Antibody Fv variants against lichenan-specific phosphotransferase enzyme IIA component

The target is lichenan-specific phosphotransferase enzyme IIA component: MEILSMEQIVMELVVNGGNARSKAMAAIKAAKGGDFELAKEKIKEANEALNKAHDFQTSLIQKEAAGESLEISLLMVHAQDHLMNAMTVRDLAKEMVSMYEEFRK

The starting Fv, with heavy (HC) and light (LC) chains each numbered sequentially, is: VH: QVQLVQSGAEVKKPGASVKVSCKASGYIFLFVIIHWVRQAPGQGLEWMGYIPNLLNETKYAQNFQDRVTMTRDTSISTAYMELSRLRSDDTAVYYCARENLEVYYGGGFDYWGQGTTVTVSS VL: DIVMSQSPSSLSASVGDRVTITCKSSQSIYDKYSKDTLLAWYQQKPGKSPKLLIYWASELESGVPDRFSGSGSGTDFTLTISSLQPEDFATYYCQQSYDGVTFGQGTKLEIK

This is the structural model for those sequences.
Amino acid sequence: MEILSMEQIVMELVVNGGNARSKAMAAIKAAKGGDFELAKEKIKEANEALNKAHDFQTSLIQKEAAGESLEISLLMVHAQDHLMNAMTVRDLAKEMVSMYEEFRK
Amino acid sequence: QVQLVQSGAEVKKPGASVKVSCKASGYIFLFVIIHWVRQAPGQGLEWMGYIPNLLNETKYAQNFQDRVTMTRDTSISTAYMELSRLRSDDTAVYYCARENLEVYYGGGFDYWGQGTTVTVSS
Amino acid sequence: DIVMSQSPSSLSASVGDRVTITCKSSQSIYDKYSKDTLLAWYQQKPGKSPKLLIYWASELESGVPDRFSGSGSGTDFTLTISSLQPEDFATYYCQQSYDGVTFGQGTKLEIK
Repeated sequence: MEILSMEQIVMELVVNGGNARSKAMAAIKAAKGGDFELAKEKIKEANEALNKAHDFQTSLIQKEAAGESLEISLLMVHAQDHLMNAMTVRDLAKEMVSMYEEFRK
Repeated sequence: QVQLVQSGAEVKKPGASVKVSCKASGYIFLFVIIHWVRQAPGQGLEWMGYIPNLLNETKYAQNFQDRVTMTRDTSISTAYMELSRLRSDDTAVYYCARENLEVYYGGGFDYWGQGTTVTVSS
Repeated sequence: DIVMSQSPSSLSASVGDRVTITCKSSQSIYDKYSKDTLLAWYQQKPGKSPKLLIYWASELESGVPDRFSGSGSGTDFTLTISSLQPEDFATYYCQQSYDGVTFGQGTKLEIK
């Protein structure tokens, strides 16, 4: 992984978090329309985006553990909040897809 | 509610410059890109460039590279586009438009300003 | 630059008709990073700003009627209106955002 500035890491968290959230919402939409194969594919894509964001987040944790003094900004707090919200939406989307599939039985 | 409000119509002579503003109303943008798009009378949409709110990674379309400058003042939620060395074929409606990175990357422009008519005549 | 070619340039249709507009890119606009095709469709009425209809080639923007749909991948894309309504008479543009931004030249949809 390349050495990235704090602003670049913040941007990666926001972009990957946003993409994950949008794909999770698309999964719910697909399940609502009865396309459960597409719904599961969208959840997989959401997971992949979250994994990318996690890699950037992990790089910060490793720097702090190595003794680097990290400055926390409101932009970083917002990016972390955005990412955690995307994870929650993904988790709920998985449950909603399961519910729609159960209702069709 | 997100609203993009642009500055008023302009009439300019060839060789002059014009600066159009685009203010986000009732909302502070964090992770958005403001794009500028123009439309000559009876013509299609022409992308001019963009400016991100967070990073200084402005990008201009090649046709405008040497004449356009895009700036922002985040303290008043306002983006600017300045076009210099105006020609009569720069007569168009100029739009600002929002790409919201917190929702979808590369997914299009969900809000547009009302447009600013710039007329260049001798 | 990536060239976006729309067809037809104009189209006459009646209320209730199914309408198809095509858009072709000069190269692939699939983004391996996001795993989406970076294509959008816009509707524009005279004197008005464009309105986003479709993003990522096939995703319907919030508040857009479900008679609108998008499809395609790679370089060939289609906007479909399943049952044309009076308010759908407008000009339609496709847009790529893979490398910079370019718009198709537009398709004007008129009442027959």

All structures and changes in binding described here are computed predictions, not measurements.

Step 1. HC F31 packs against target V10, M11, V14 and H78. Does HC F31S sacrifice binding strength?

Prediction: Yes, modelled strength falls. The variant cannot be placed reliably, but serine is probably too small and polar for this largely hydrophobic patch.

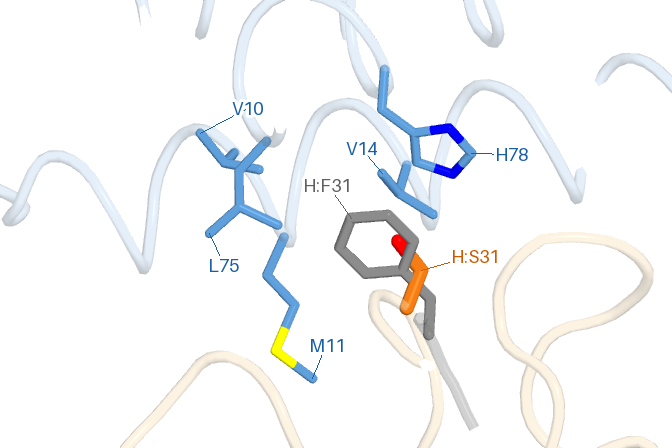
HC F31S beside target V10, M11, V14, L75 and H78, with the old side chain gray, the new one orange and target residues blue. Here and below, any dashes link polar atoms that lie close in one sampled model; the discussion ignores those that don't recur across predictions.

Step 2. HC Y104 only grazes target N19 and S22. Is the HC Y104N variant a weaker or stronger partner?

Prediction: Stronger, it appears, and it becomes the parent sequence. Asparagine hydrogen-bonds to target S22, although LC S34 loses a backbone bond to target K23. A short polar side chain seems to suit this polar spot.

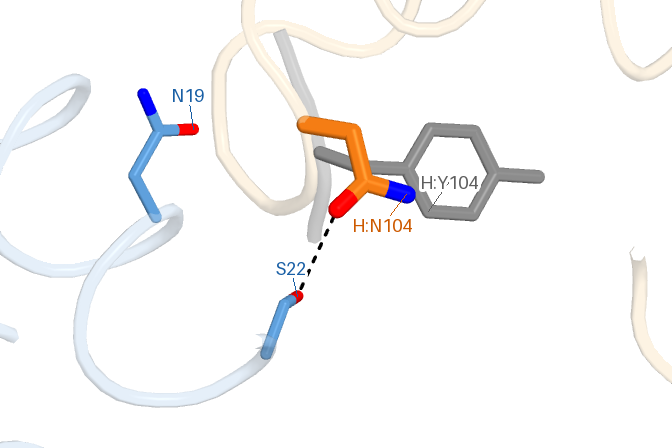
HC Y104N beside target N19 and S22.

Step 3. LC Y33 rests against target K52 and shares a backbone hydrogen bond with it. Is LC Y33F worth synthesizing for tighter binding?

Prediction: No, it probably binds worse. No dependable binding geometry emerges. The missing hydroxyl may matter, since this tyrosine hydrogen-bonds to target E12 in the starting design.

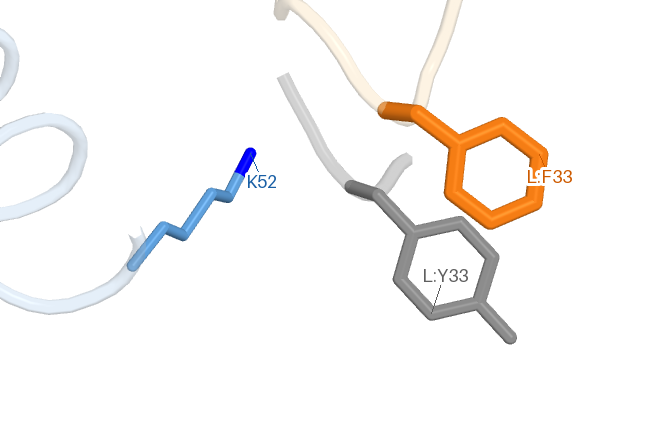
LC Y33F beside target K52.

Step 4. LC D36 forms a salt bridge with target K23 but lies near the like-charged target E45. Does LC D36Y sacrifice binding strength?

Prediction: Yes, a large loss is expected. The modelled complex is too uncertain for its contacts to explain why.

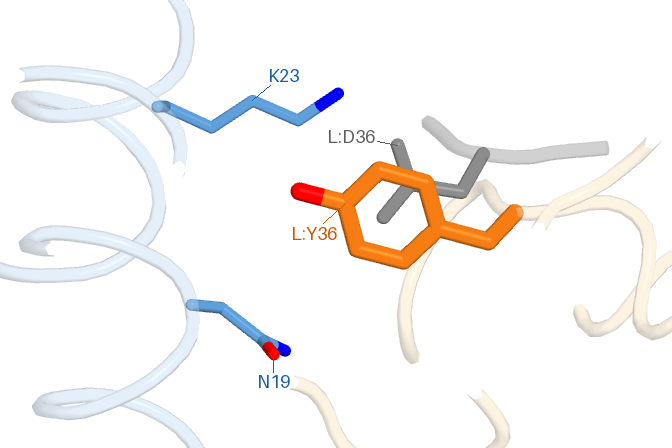
LC D36Y beside target N19 and K23.

Step 5. LC K35 packs against target E48 and forms a salt bridge with it. Is the LC K35Y variant a weaker or stronger partner?

Prediction: Weaker, it appears. Its placement is unresolved, but removing a positive charge beside an acidic patch is a plausible cause.

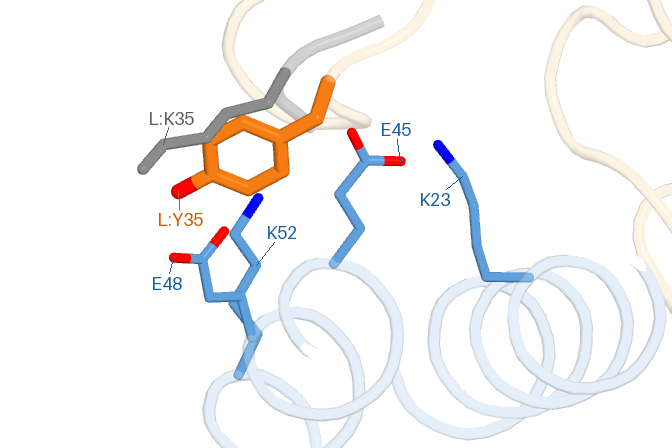
LC K35Y beside target K23, E45, E48 and K52.

Step 6. HC L54 leans on target M11. Is HC L54T worth making if tighter binding is the goal?

Prediction: No, binding probably worsens. The new contacts are uncertain, though the smaller, more polar threonine likely covers the methionine less well.

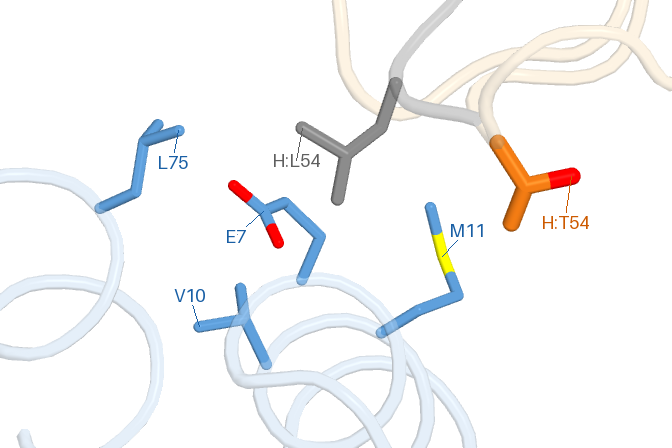
HC L54T, overlaid on the parent's pose, beside target E7, V10, M11 and L75.

Step 7. HC P52 has no consistent contact with the target. Does HC P52N cost binding strength?

Prediction: No, computed strength improves greatly, and this becomes the parent sequence. Asparagine only brushes target M11, but HC L54, L101 and Y105 gain packing against target V10, V15 and M11, respectively. HC V103 loses its backbone bond to target S22. The benefit looks indirect, perhaps because replacing the rigid proline lets the loops settle onto the hydrophobic patch.

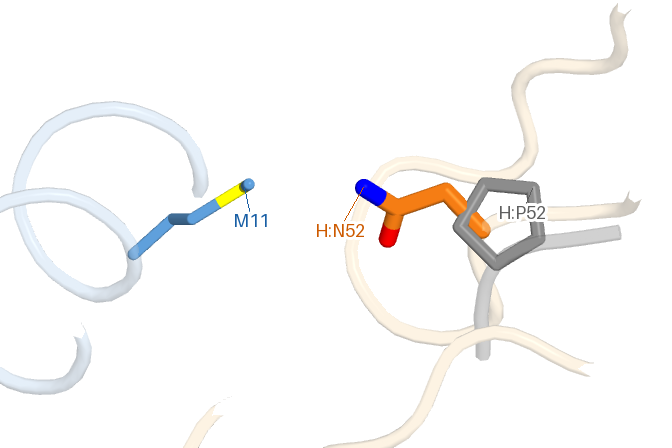
HC P52N beside target M11.

Step 8. HC L54 now contacts target V10 and M11. Does HC L54I make a weaker or stronger partner?

Prediction: Weaker, it seems. Isoleucine keeps target M11 but exchanges V10 for E7. HC N104 loses its bond to target S22, while the HC V103 backbone gains bonds to target N19 and S22. As with threonine, branching close to the backbone may fit poorly here.

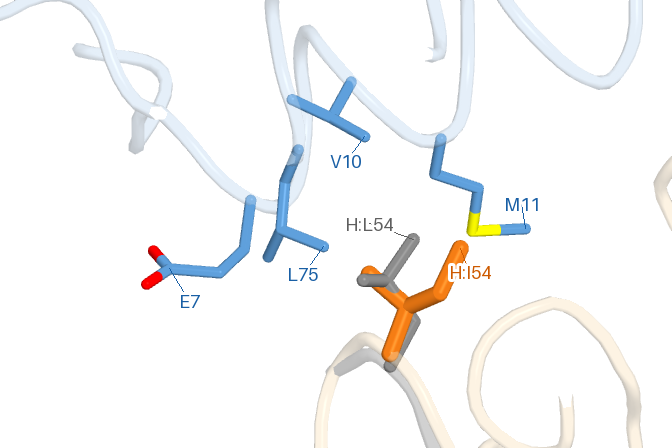
HC L54I beside target E7, V10, M11 and L75.

Step 9. LC W56 lies across target N19, S22 and K23, and LC E59 forms a salt bridge with target K42. Is LC W56E with LC E59Q worth synthesizing for tighter binding?

Prediction: No, the pair probably binds worse. LC E56 merely skims target S22, and LC Q59 skims target K29. Lost aromatic packing or the lost salt bridge could outweigh the contacts gained elsewhere, but this step cannot separate them.

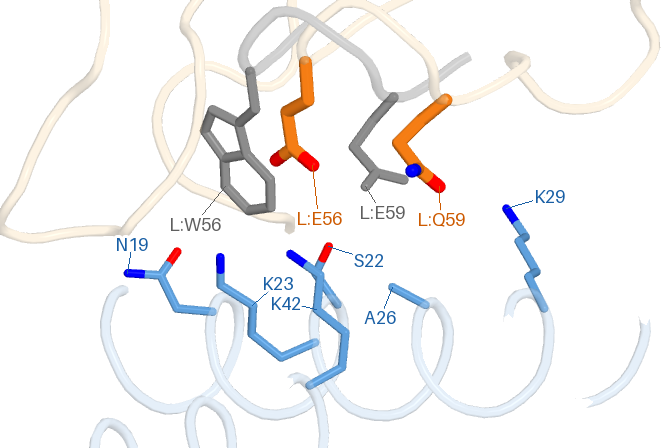
LC W56E and E59Q beside target N19, S22, K23, A26, K29 and K42.

Step 10. HC L101 packs against target V15, and HC N104 hydrogen-bonds to target S22. Do HC L101I and N104I together sacrifice binding strength?

Prediction: Yes, modelled strength drops sharply. HC I101 contacts target M11 and V15, but HC I104 hardly reaches target N19 and S22, and HC Y105 leaves target M11. The lost side-chain hydrogen bond may contribute, although neither mutation can be blamed alone.

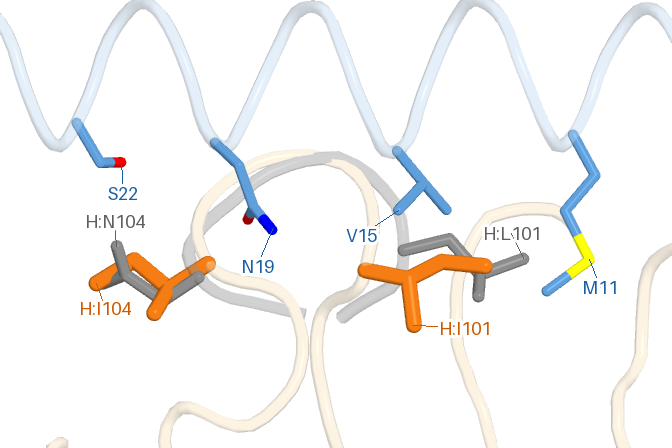
HC L101I and N104I beside target M11, V15, N19 and S22.

Step 11. LC W56 covers target N19, S22 and K23 in the parent sequence. Is the LC W56Q variant a weaker or stronger partner?

Prediction: Weaker, it appears. Glutamine makes no lasting contact, and HC Y105 loses its hold on target M11 and N19. New LC hydrogen bonds elsewhere apparently cannot replace the broad tryptophan ring.

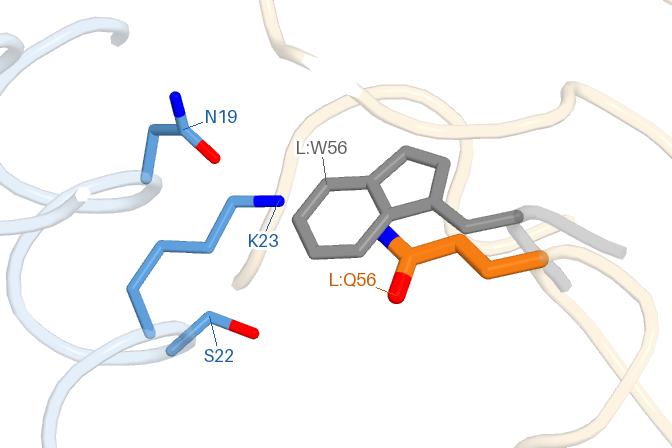
LC W56Q beside target N19, S22 and K23.

Step 12. HC F31 contacts target V10, V14, L75 and H78, while LC D36 pairs with target K23 close to target E45. Is HC F31L with LC D36N worth synthesizing for tighter binding?

Prediction: Yes, likely worth it, and both mutations enter the parent sequence. Leucine keeps only target L75. Asparagine hydrogen-bonds to target N19 and K23, and several surrounding contacts shift. Keeping polar bonds while relieving repulsion from target E45 may help, but neither mutation is tested alone.

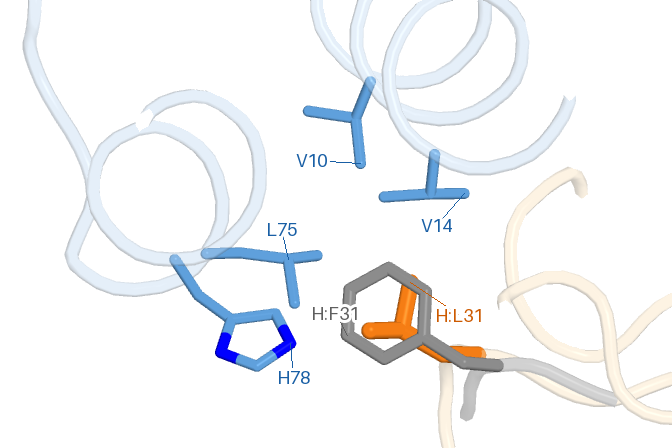
HC F31L beside target V10, V14, L75 and H78.

Step 13. HC Y105 spans target M11 and V15. Does HC Y105L sacrifice binding strength?

Prediction: Yes, strength is expected to fall. Leucine retains only target V15, and the bond from HC N104 to target S22 disappears. Covering both hydrophobic residues may take a ring.

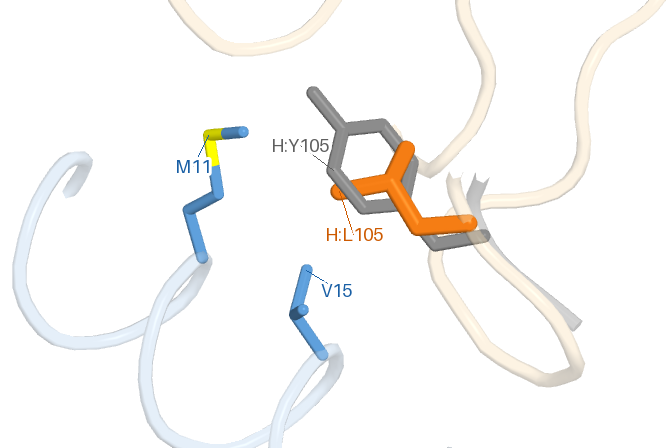
HC Y105L beside target M11 and V15.

Step 14. HC Y105 rests on target M11 and V15, and LC N36 hydrogen-bonds to target N19 and K23. Does HC Y105F with LC N36W make a weaker or stronger partner?

Prediction: Apparently neither, so the parent sequence stays. Phenylalanine keeps both contacts, suggesting that they depend on the ring. Tryptophan bonds to target N19 and packs against target S22 and K23, so bulk alone seems not to explain the LC D36Y result. The two mutations could also offset each other.

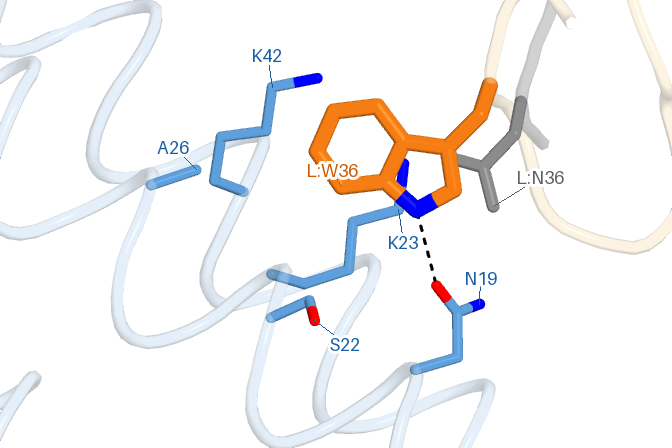
LC N36W beside target N19, S22, K23, A26 and K42.

Step 15. HC N52 lightly touches target M11. Is HC N52F worth making for tighter binding?

Prediction: No, it probably binds worse. Phenylalanine packs against target M11, but HC L55 and Y105 lose that contact, and HC N104 loses its bond to target S22. The ring seems to displace useful neighbors.

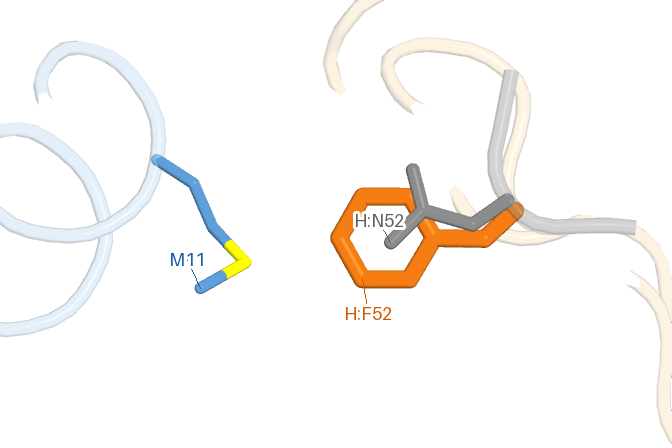
HC N52F beside target M11.

Step 16. HC Y105 covers target M11 and V15. Does HC Y105T cost binding strength?

Prediction: Yes, computed strength declines. Threonine holds no stable contact, and HC N104 again loses its bond to target S22. The new side chain is probably too short to reach the patch.

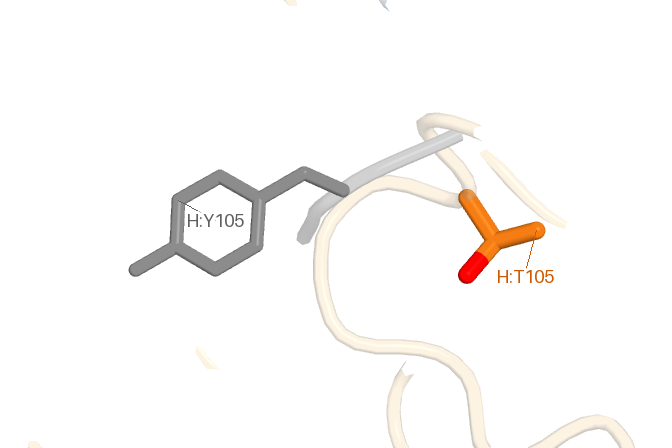
HC Y105T, with the parent overlaid on the new pose and no target residue near enough to draw.

The best design comes from step 12. It carries HC F31L, P52N and Y104N with LC D36N, and is predicted to bind far better than the start.

Its sequence is: VH: QVQLVQSGAEVKKPGASVKVSCKASGYIFLLVIIHWVRQAPGQGLEWMGYINNLLNETKYAQNFQDRVTMTRDTSISTAYMELSRLRSDDTAVYYCARENLEVNYGGGFDYWGQGTTVTVSS VL: DIVMSQSPSSLSASVGDRVTITCKSSQSIYDKYSKNTLLAWYQQKPGKSPKLLIYWASELESGVPDRFSGSGSGTDFTLTISSLQPEDFATYYCQQSYDGVTFGQGTKLEIK

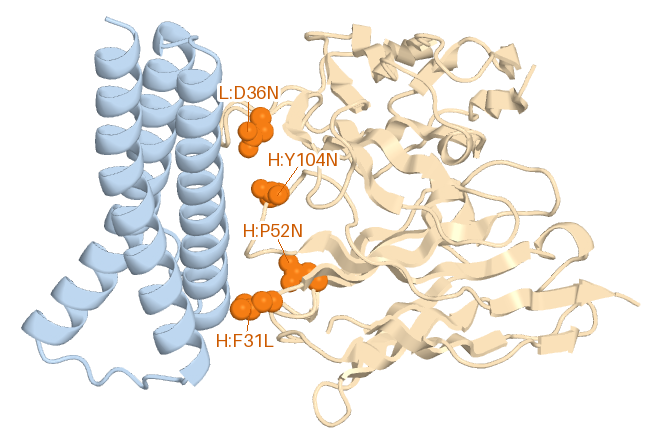
The final complex, with the target pale blue, the binder pale orange and side chains that differ from the start as orange spheres.

The predictions favor hydrophobic cover over target V10, M11 and V15, supplied by HC L54, L55 and L101 and an aromatic ring at HC 105. HC 31 suits a hydrophobic side chain near target L75, while HC E102 hydrogen-bonds to target H78 and, through the backbone, H82. At HC 52, asparagine fares better than proline or phenylalanine, apparently by letting its neighbors pack.

Around target N19, S22 and K23, they favor hydrogen bonding from asparagine at HC 104, a neutral hydrogen-bonding side chain at LC 36, and tryptophan packing at LC 56. They also favor keeping the hydroxyl of LC Y33 and the positive charge of LC K35 opposite target E48. The changes to avoid are small polar residues on the hydrophobic patch, branching near the backbone at HC 54, tyrosine at LC 35 or 36, and loss of the rings at HC 105 or LC 56.